# Nanobody mutations at a hydrophobic patch and polar rim of a lipase

The site on triacylglycerol lipase from Strongyloidea posed a mixed chemical problem. A surface of phenylalanine, leucine, valine and proline lay beside a loop rich in charged and polar residues, so a binder had to cover nonpolar groups without stranding their polar neighbours away from water.

Target sequence: MLPSFALFSLLTFAGADFSPSFNAFLAGTYGKAFADRMARRDIGGHGSFGGGDHQEGFRTSCTTSRNIGARHHKHSRENGWKESEVYATTYGDGGKTPAPLVDMKCDYVKQVRWLIQAVAEFTKRRVDVIGYSMGSPVARKAILGGRCVDTGEALGPRLTALIDTFVSVAGANHGSFLCLVPFPGACNLINGLSCHSQFILNINKRQRYEGLHIYSIYSPQDDKVGHRNACGELTSSIAGSDQEFQVKMPK

Starting nanobody (VHH) sequence: QVQLQESGGGLVQAGGSLRLSCTVSGRTDGTIYMGWFRQAAGKGREFVAAMFVKDGETYHTDSVKGRFTISKDSAKNTMYLQMNSLKPEDTAVYYCAHLRVDYDSDNSEATVNWGQGTQVTVSS

Computed backbone of the complex, before any changes:
Amino acid sequence: MLPSFALFSLLTFAGADFSPSFNAFLAGTYGKAFADRMARRDIGGHGSFGGGDHQEGFRTSCTTSRNIGARHHKHSRENGWKESEVYATTYGDGGKTPAPLVDMKCDYVKQVRWLIQAVAEFTKRRVDVIGYSMGSPVARKAILGGRCVDTGEALGPRLTALIDTFVSVAGANHGSFLCLVPFPGACNLINGLSCHSQFILNINKRQRYEGLHIYSIYSPQDDKVGHRNACGELTSSIAGSDQEFQVKMPK
Amino acid sequence: QVQLQESGGGLVQAGGSLRLSCTVSGRTDGTIYMGWFRQAAGKGREFVAAMFVKDGETYHTDSVKGRFTISKDSAKNTMYLQMNSLKPEDTAVYYCAHLRVDYDSDNSEATVNWGQGTQVTVSS
């Protein structure tokens, strides 16, 4: 049987927020300050969204993005996604930091890690995780656990048992072709998208930790992370994945 | 196959202005970004400004924000760096960089090309 795919779940609702039931769960379980932090109310319309009381019996998707906008909200709803099936959070500042200066901070990894854990606890199910672009390596690190490469902070044990299906979409799993030039933030050697960064090396040292089922979807025409990195590796490949899908996309 | 021709460097007094140009010849399809980097004597090459072609977004390093502006003239295949309120610490060799992907190749090969560099000297 074909698996049900919960792909492309990017939504910024007017007044972006989680559902009332998920917010109540977060506040009741972890306190109001934590619930506010997870909802990313600090960045307004680019904040977190999704969830519900719905118990549909299988798929719950977590997605992460550096910059969730109103256009992504409209696109998701136009493609028929239900809010109860999708949980989304924004790591970082909602796009204020220019792309050449963005790196993969411990705080971003923690944000994604907390969301995965909270959604799994709330729904009592394994979750599907969808990582888009830089959100893919960030989510992979969140699942892998261990220690943050930039701060040395402990993240905790692997979350592999909480993940049903991991899908990387145009993921920067081996960095970005942008690092053919030395952008100081995005291409730094600690937590940047250089193929030599400690972050990229760390997430690729081990296989199969991302979930029960692991997929990568990418295009040779990708103009954000590119097809191959400066080291000649496929940017979006995940070693040990169950299947990788190369698709053609208009430029 | 891509060649970059820089121009506009020179000697200028502090507070003055210069406009650098970078003209791209050869294959221009598949261009991802163009940008400027600089290298002062005894230092590594540092990012100054970039423009991403698809969405036209531009980025500038903090030390030049408000003083330098990157722009393009698509009809001439030329990128500019307008440098205003120049300071002695802006003295460096300025390099144009161009990232292109050959989508016709089997591996969608990405290539970065650098110009020869143009000297900017700001006297106090």

Effects on binding were inferred from modelled complexes, so structures and outcomes alike were computed, not measured. Residues were numbered sequentially along each chain rather than by an antibody scheme. All mutations were in the nanobody, and each mutant was built on and compared with the baseline, the best design up to that point.

In the starting model, CDR1, CDR3 and framework residues surrounded the hydrophobic lipase segment from F177 to P184. CDR2 reached lipase P98 and P100 and formed a salt bridge with D223, while part of CDR3 lay along the polar loop from P220 to R228.

## Aromatic contacts in CDR2 and CDR3

F52M was predicted to bind far more weakly and was discarded. Nanobody F52, in CDR2, had rested against lipase P100 and L178, whereas the mutant could not be placed reliably on the target. A flexible methionine was probably a poor substitute for the flat, rigid ring.

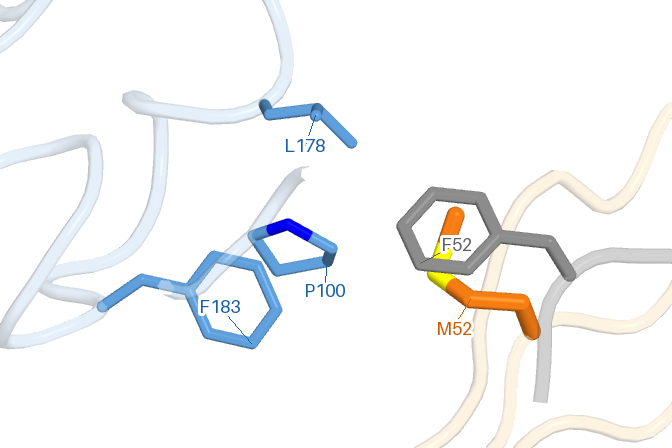
F52M beside lipase P100, L178 and F183, with the old side chain in gray, the new one in orange and target residues in blue. Only one of the repeated predictions is pictured each time, with dashes for its possible hydrogen bonds; a bond that most other predictions lack is treated as absent in the text.

Y103M also ranked far worse, leaving the starting design as the baseline. The CDR3 tyrosine had packed against lipase Q221, and no dependable complex emerged with methionine. The ring may have supported the loop at the polar rim.

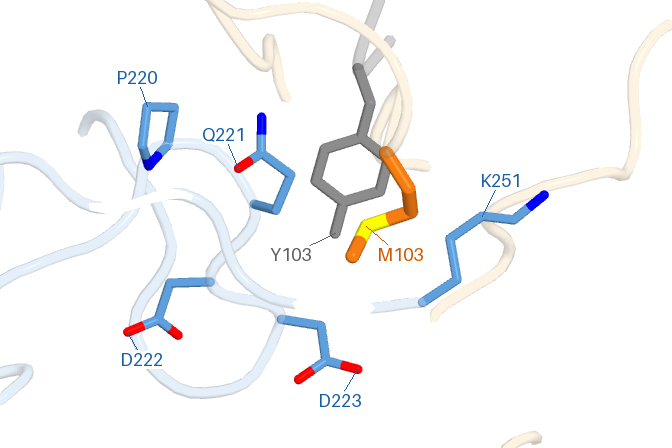
Y103M with lipase residues P220 to D223 and K251.

## CDR3 around the hydrophobic helix

With A110P, predicted affinity increased, and the mutant became the baseline. Alanine had contacted lipase F177; proline kept that contact and also reached L180. The added nonpolar surface, perhaps helped by a stiffer CDR3 backbone, apparently outweighed the loss of a hydrogen bond from nanobody N107 to lipase R228.

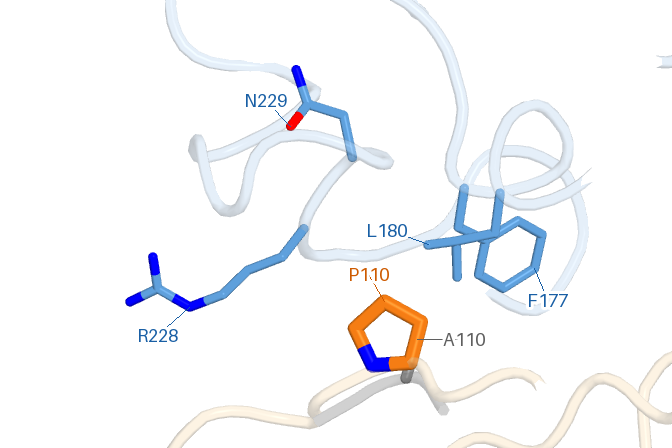
A110P with lipase F177, L180, R228 and N229.

V112L was strongly disfavored by the calculation and was not kept. Leucine met the same lipase residues as valine, L180 and V181, but the surrounding packing changed. Nanobody L99 gained lipase V181 and lost F177, while nanobody Y33 and W114 lost lipase L178 and V181, respectively. The longer side chain at the end of CDR3 may have crowded an already well-filled cluster.

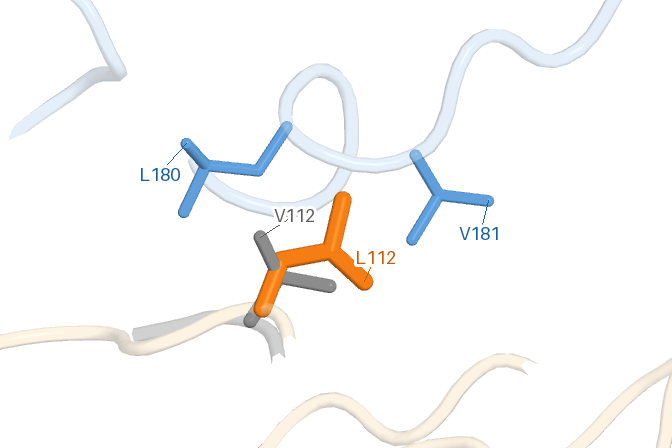
V112L beside lipase L180 and V181.

N107I/T111I ranked far worse, and neither mutation was retained. Both CDR3 residues had been peripheral, with N107 grazing lipase H227 and R228, and T111 grazing L180. The mutant had no trustworthy binding geometry. Such slight contacts did not explain the result, and this mutant alone could not separate the two mutations.

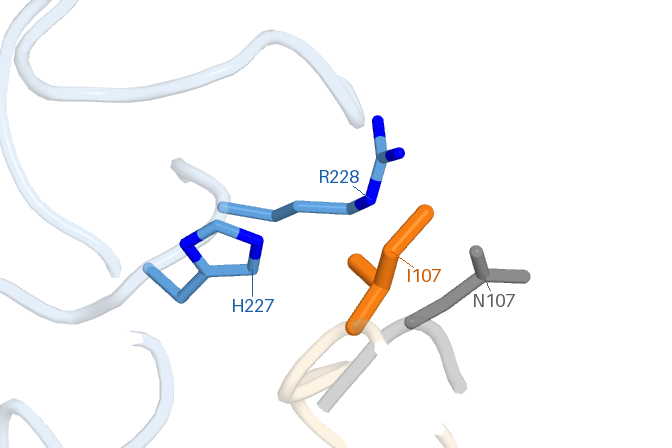
N107I laid onto the earlier design's pose, near lipase H227 and R228.

## The hydrophobic patch and its flanks

Y33L/S105G was predicted to bind more tightly, and both mutations joined A110P in the baseline. In CDR1, Y33 had contacted lipase L178, V181 and F183, of which leucine kept only F183. In CDR3, S105 had lacked a steady partner, while glycine brushed lipase P220 and Q221. The hydrogen bond from nanobody N107 to lipase R228 also returned. Either relief of crowding by leucine or greater backbone freedom from glycine could have contributed.

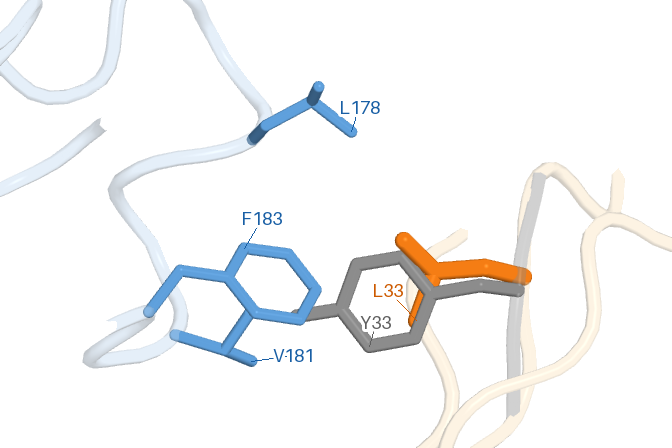
Y33L with lipase L178, V181 and F183.

For Y59F/L99K, predicted affinity decreased sharply, and the baseline stood. CDR2 residue Y59 had lain against lipase P98 and P100, and CDR3 residue L99 against F177, L178 and L180. No reliable complex was obtained for the mutant. Burying a lysine charge among nonpolar side chains was a plausible cause, although the pair did not isolate it.

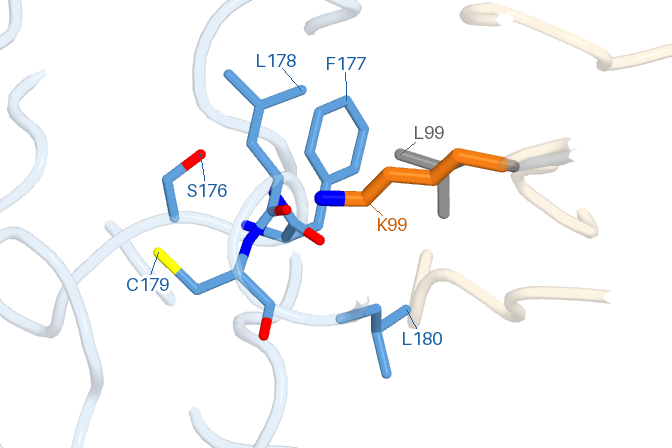
L99K laid onto the earlier design's pose, with lipase residues S176 to L180.

## The polar rim

D106E/T111I ranked about level with the baseline and was not adopted. Nanobody D106 had hydrogen-bonded to lipase Q246, whereas the longer glutamate only skimmed H227. Position 111 remained at the fringe of lipase L180. The bond to Q246 therefore appeared dispensable, unless the two mutations offset each other.

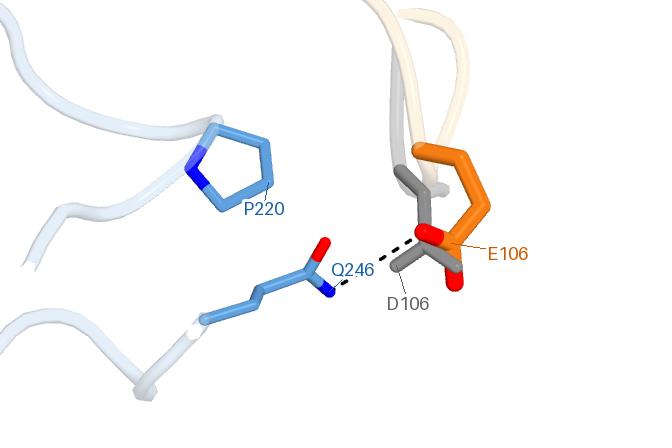
D106E with lipase P220 and Q246.

D55F/N107V was predicted to bind much more weakly and was rejected. CDR2 residue D55 had formed a salt bridge with lipase K224, while phenylalanine found no consistent partner. At position 107, valine traded the hydrogen bond to lipase R228 for packing against H227. The salt bridge from nanobody E109 to R228 also disappeared, as did the packing of nanobody L99 on lipase F177 and of S108 on H227. Nonpolar replacements seemed ill suited to these basic target residues, though neither mutation could be blamed individually.

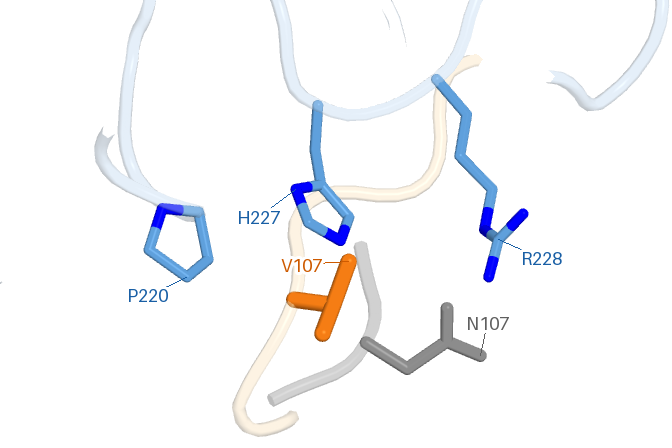
N107V beside lipase P220, H227 and R228.

The calculation disfavored S108L, which was dropped. The CDR3 serine had hydrogen-bonded to the backbone of lipase P220 and rested against H227. Leucine made a backbone-to-backbone bond with P220 and packed against Q221 and D223, and the nanobody shifted. Its L33 and L99 gained lipase V181, and its N107 gained H227, but its I32 lost D223. Lipase R228 also lost its polar links to nanobody N107 and E109. The bulkier side chain seemed to have been accommodated at the expense of neighbouring interactions.

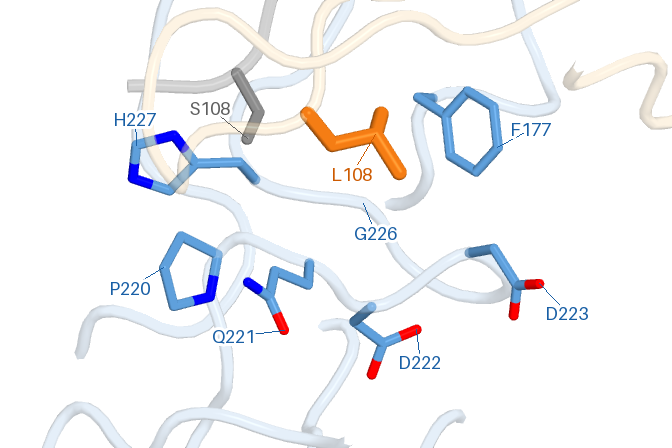
S108L with lipase F177, P220 to D223, G226 and H227.

## The proline-rich edge and the CDR3 periphery

Y59F alone increased predicted affinity and was carried forward. The phenylalanine retained lipase P98 and P100 and added L101 and F183, although nanobody W114 lost contact with V181. Removing the hydroxyl probably let the ring settle further into nonpolar surroundings. The result also pointed to L99K as the damaging member of the earlier Y59F/L99K pair.

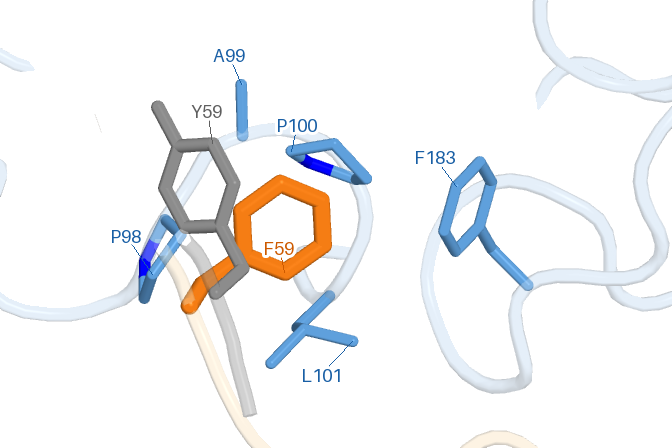
Y59F with lipase P98, A99, P100, L101 and F183.

T111I by itself left predicted affinity essentially unchanged and was not kept. Isoleucine, like threonine, made only glancing contact with lipase L180, and the salt bridge between nanobody D55 and lipase K224 was lost. Extra hydrophobicity apparently offered little where it was scarcely buried. This cast suspicion on N107I in the earlier N107I/T111I pair, although the baseline had since changed.

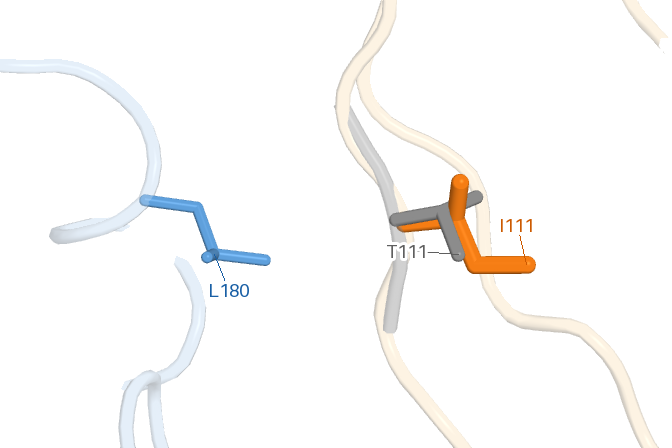
T111I beside lipase L180.

N107G was neither favored nor disfavored, so asparagine stayed. In this baseline N107 only grazed lipase R228, and glycine hydrogen-bonded to that residue through its backbone. The asparagine side chain thus appeared unnecessary. Any harm from isoleucine or valine in the earlier pairs may have reflected their branched, nonpolar shape more than loss of the amide.

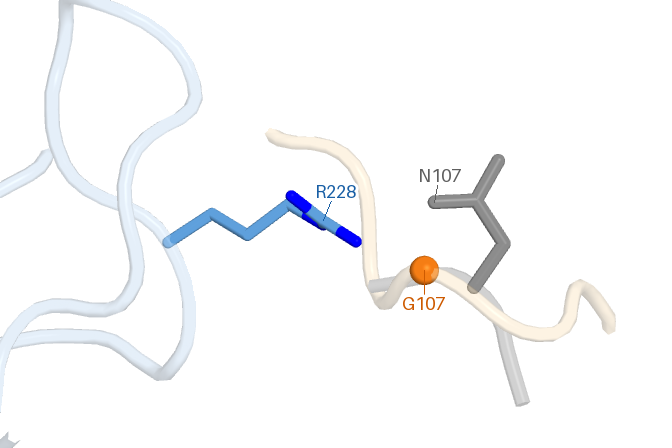
N107G beside lipase R228.

F59G/Y103D ranked worse and was set aside. Glycine gave up the packing of F59 against lipase P98, P100, L101 and F183, leaving only a marginal approach to P98. Aspartate scarcely reached lipase Q221, against which Y103 had rested. Nanobody F52 gained packing with lipase A99 and nanobody E57 bonded to its backbone, while S108 lost a hydrogen bond to lipase H227. Loss of aromatic surface was a likely cause, but the share of each ring was unresolved.

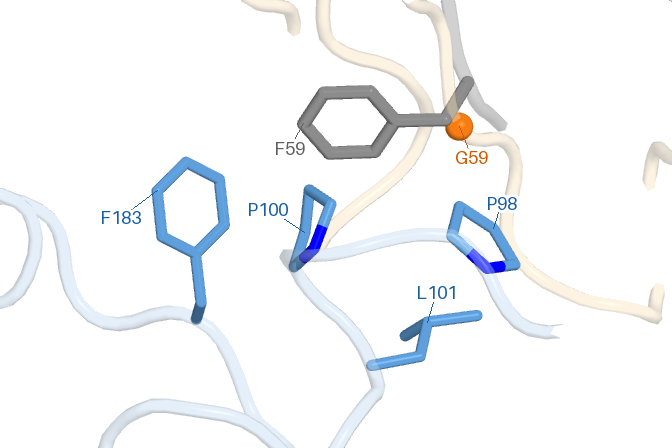
F59G with lipase P98, P100, L101 and F183.

## CDR3 between the helix and the polar loop

V101L was predicted to bind about as tightly as the baseline, which was retained. Leucine preserved the valine's contact with lipase F177 and extended to D223. Nanobody L99 and W114 gained lipase V181, and N107 gained H227. Against this, nanobody F52 lost lipase L178, L99 lost L180, and D55 lost its salt bridge with K224. The gains and losses appeared to cancel.

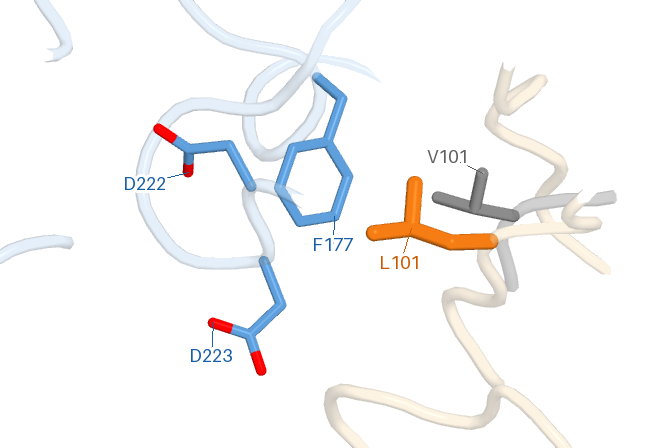
V101L with lipase F177, D222 and D223.

S108D made no appreciable difference to the ranking and was not adopted. Aspartate kept the hydrogen bond and packing with lipase H227 but lost the bond to the P220 backbone. Nanobody F52 gained contact with lipase K224, and the backbone of N107 bonded to lipase R228. Taken with S108L, this suggested that a small polar residue suited the position better than a large nonpolar one.

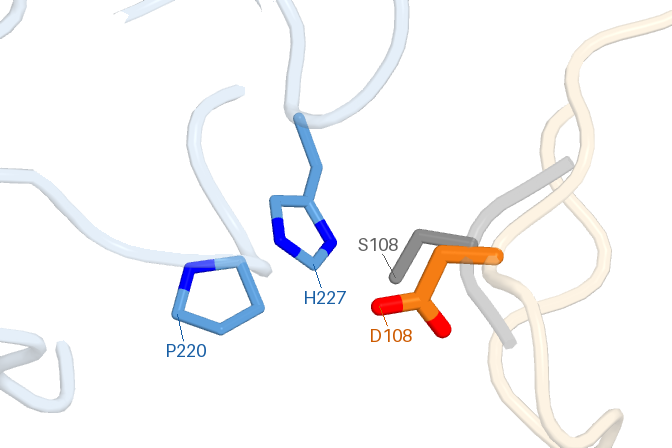
S108D beside lipase P220 and H227.

V101I also left predicted affinity about the same, and valine remained. Like leucine, isoleucine contacted lipase F177 and D223. Nanobody W114 regained lipase V181, while F52 lost L178 and D55 lost its salt bridge with K224. Enlarging this side chain again seemed to redistribute contacts without net benefit.

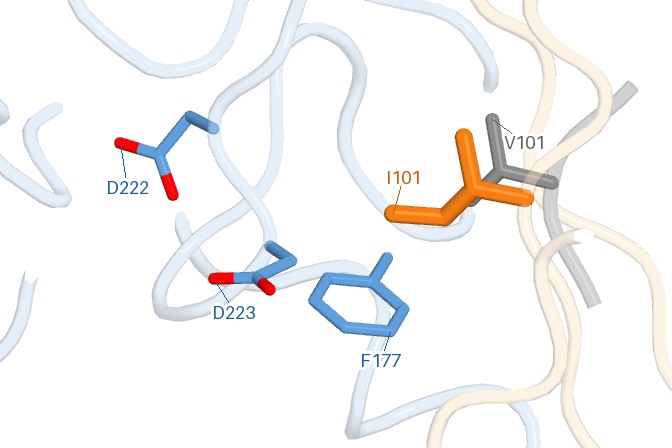
V101I with lipase F177, D222 and D223.

## The interface as a whole

The best design overall carried Y33L/Y59F/S105G/A110P. It ranked far better than the starting nanobody, and its interface was predicted with confidence.

Final sequence: QVQLQESGGGLVQAGGSLRLSCTVSGRTDGTILMGWFRQAAGKGREFVAAMFVKDGETFHTDSVKGRFTISKDSAKNTMYLQMNSLKPEDTAVYYCAHLRVDYDGDNSEPTVNWGQGTQVTVSS

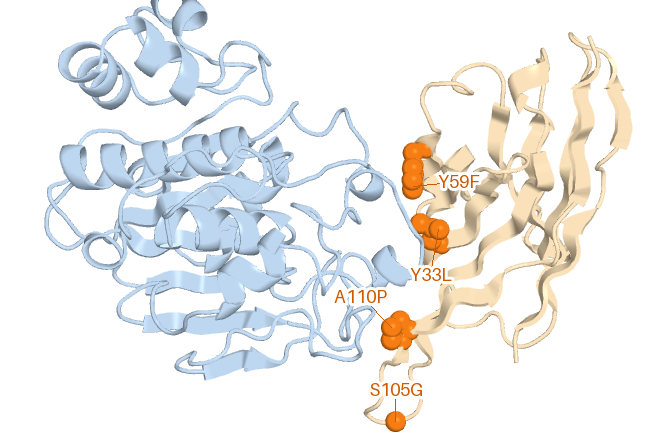
The final complex, with the lipase in pale blue, the nanobody in pale orange and the side chains that differ from the start as orange spheres.

The predictions favored closely fitted nonpolar side chains over the hydrophobic patch. In the nanobody, these were phenylalanines at 52 and 59 around lipase P100, leucine at 99 and proline at 110 against lipase F177 and L180, and valine at 112 beside L180. Leucine at 33 and glycine at 105 were favored as a pair, and position 101 accepted valine, leucine or isoleucine. Nanobody I32, F37, F47, A50 and W114 completed the modelled packing, and K54 paired with lipase D223, but none of these was varied.

At the polar rim, the predictions favored keeping tyrosine at nanobody position 103 and a small hydrogen-bonding residue, serine or aspartate, at 108. Asparagine or glycine served at 107. They disfavored methionine in place of the rings at 52 and 103, leucine at 108 or 112 and, by inference, lysine at 99. With less certainty, because the evidence came from paired mutations, they also argued against removing the ring at 59 and against hydrophobic replacements at 55 and 107, which faced the basic residues of the lipase.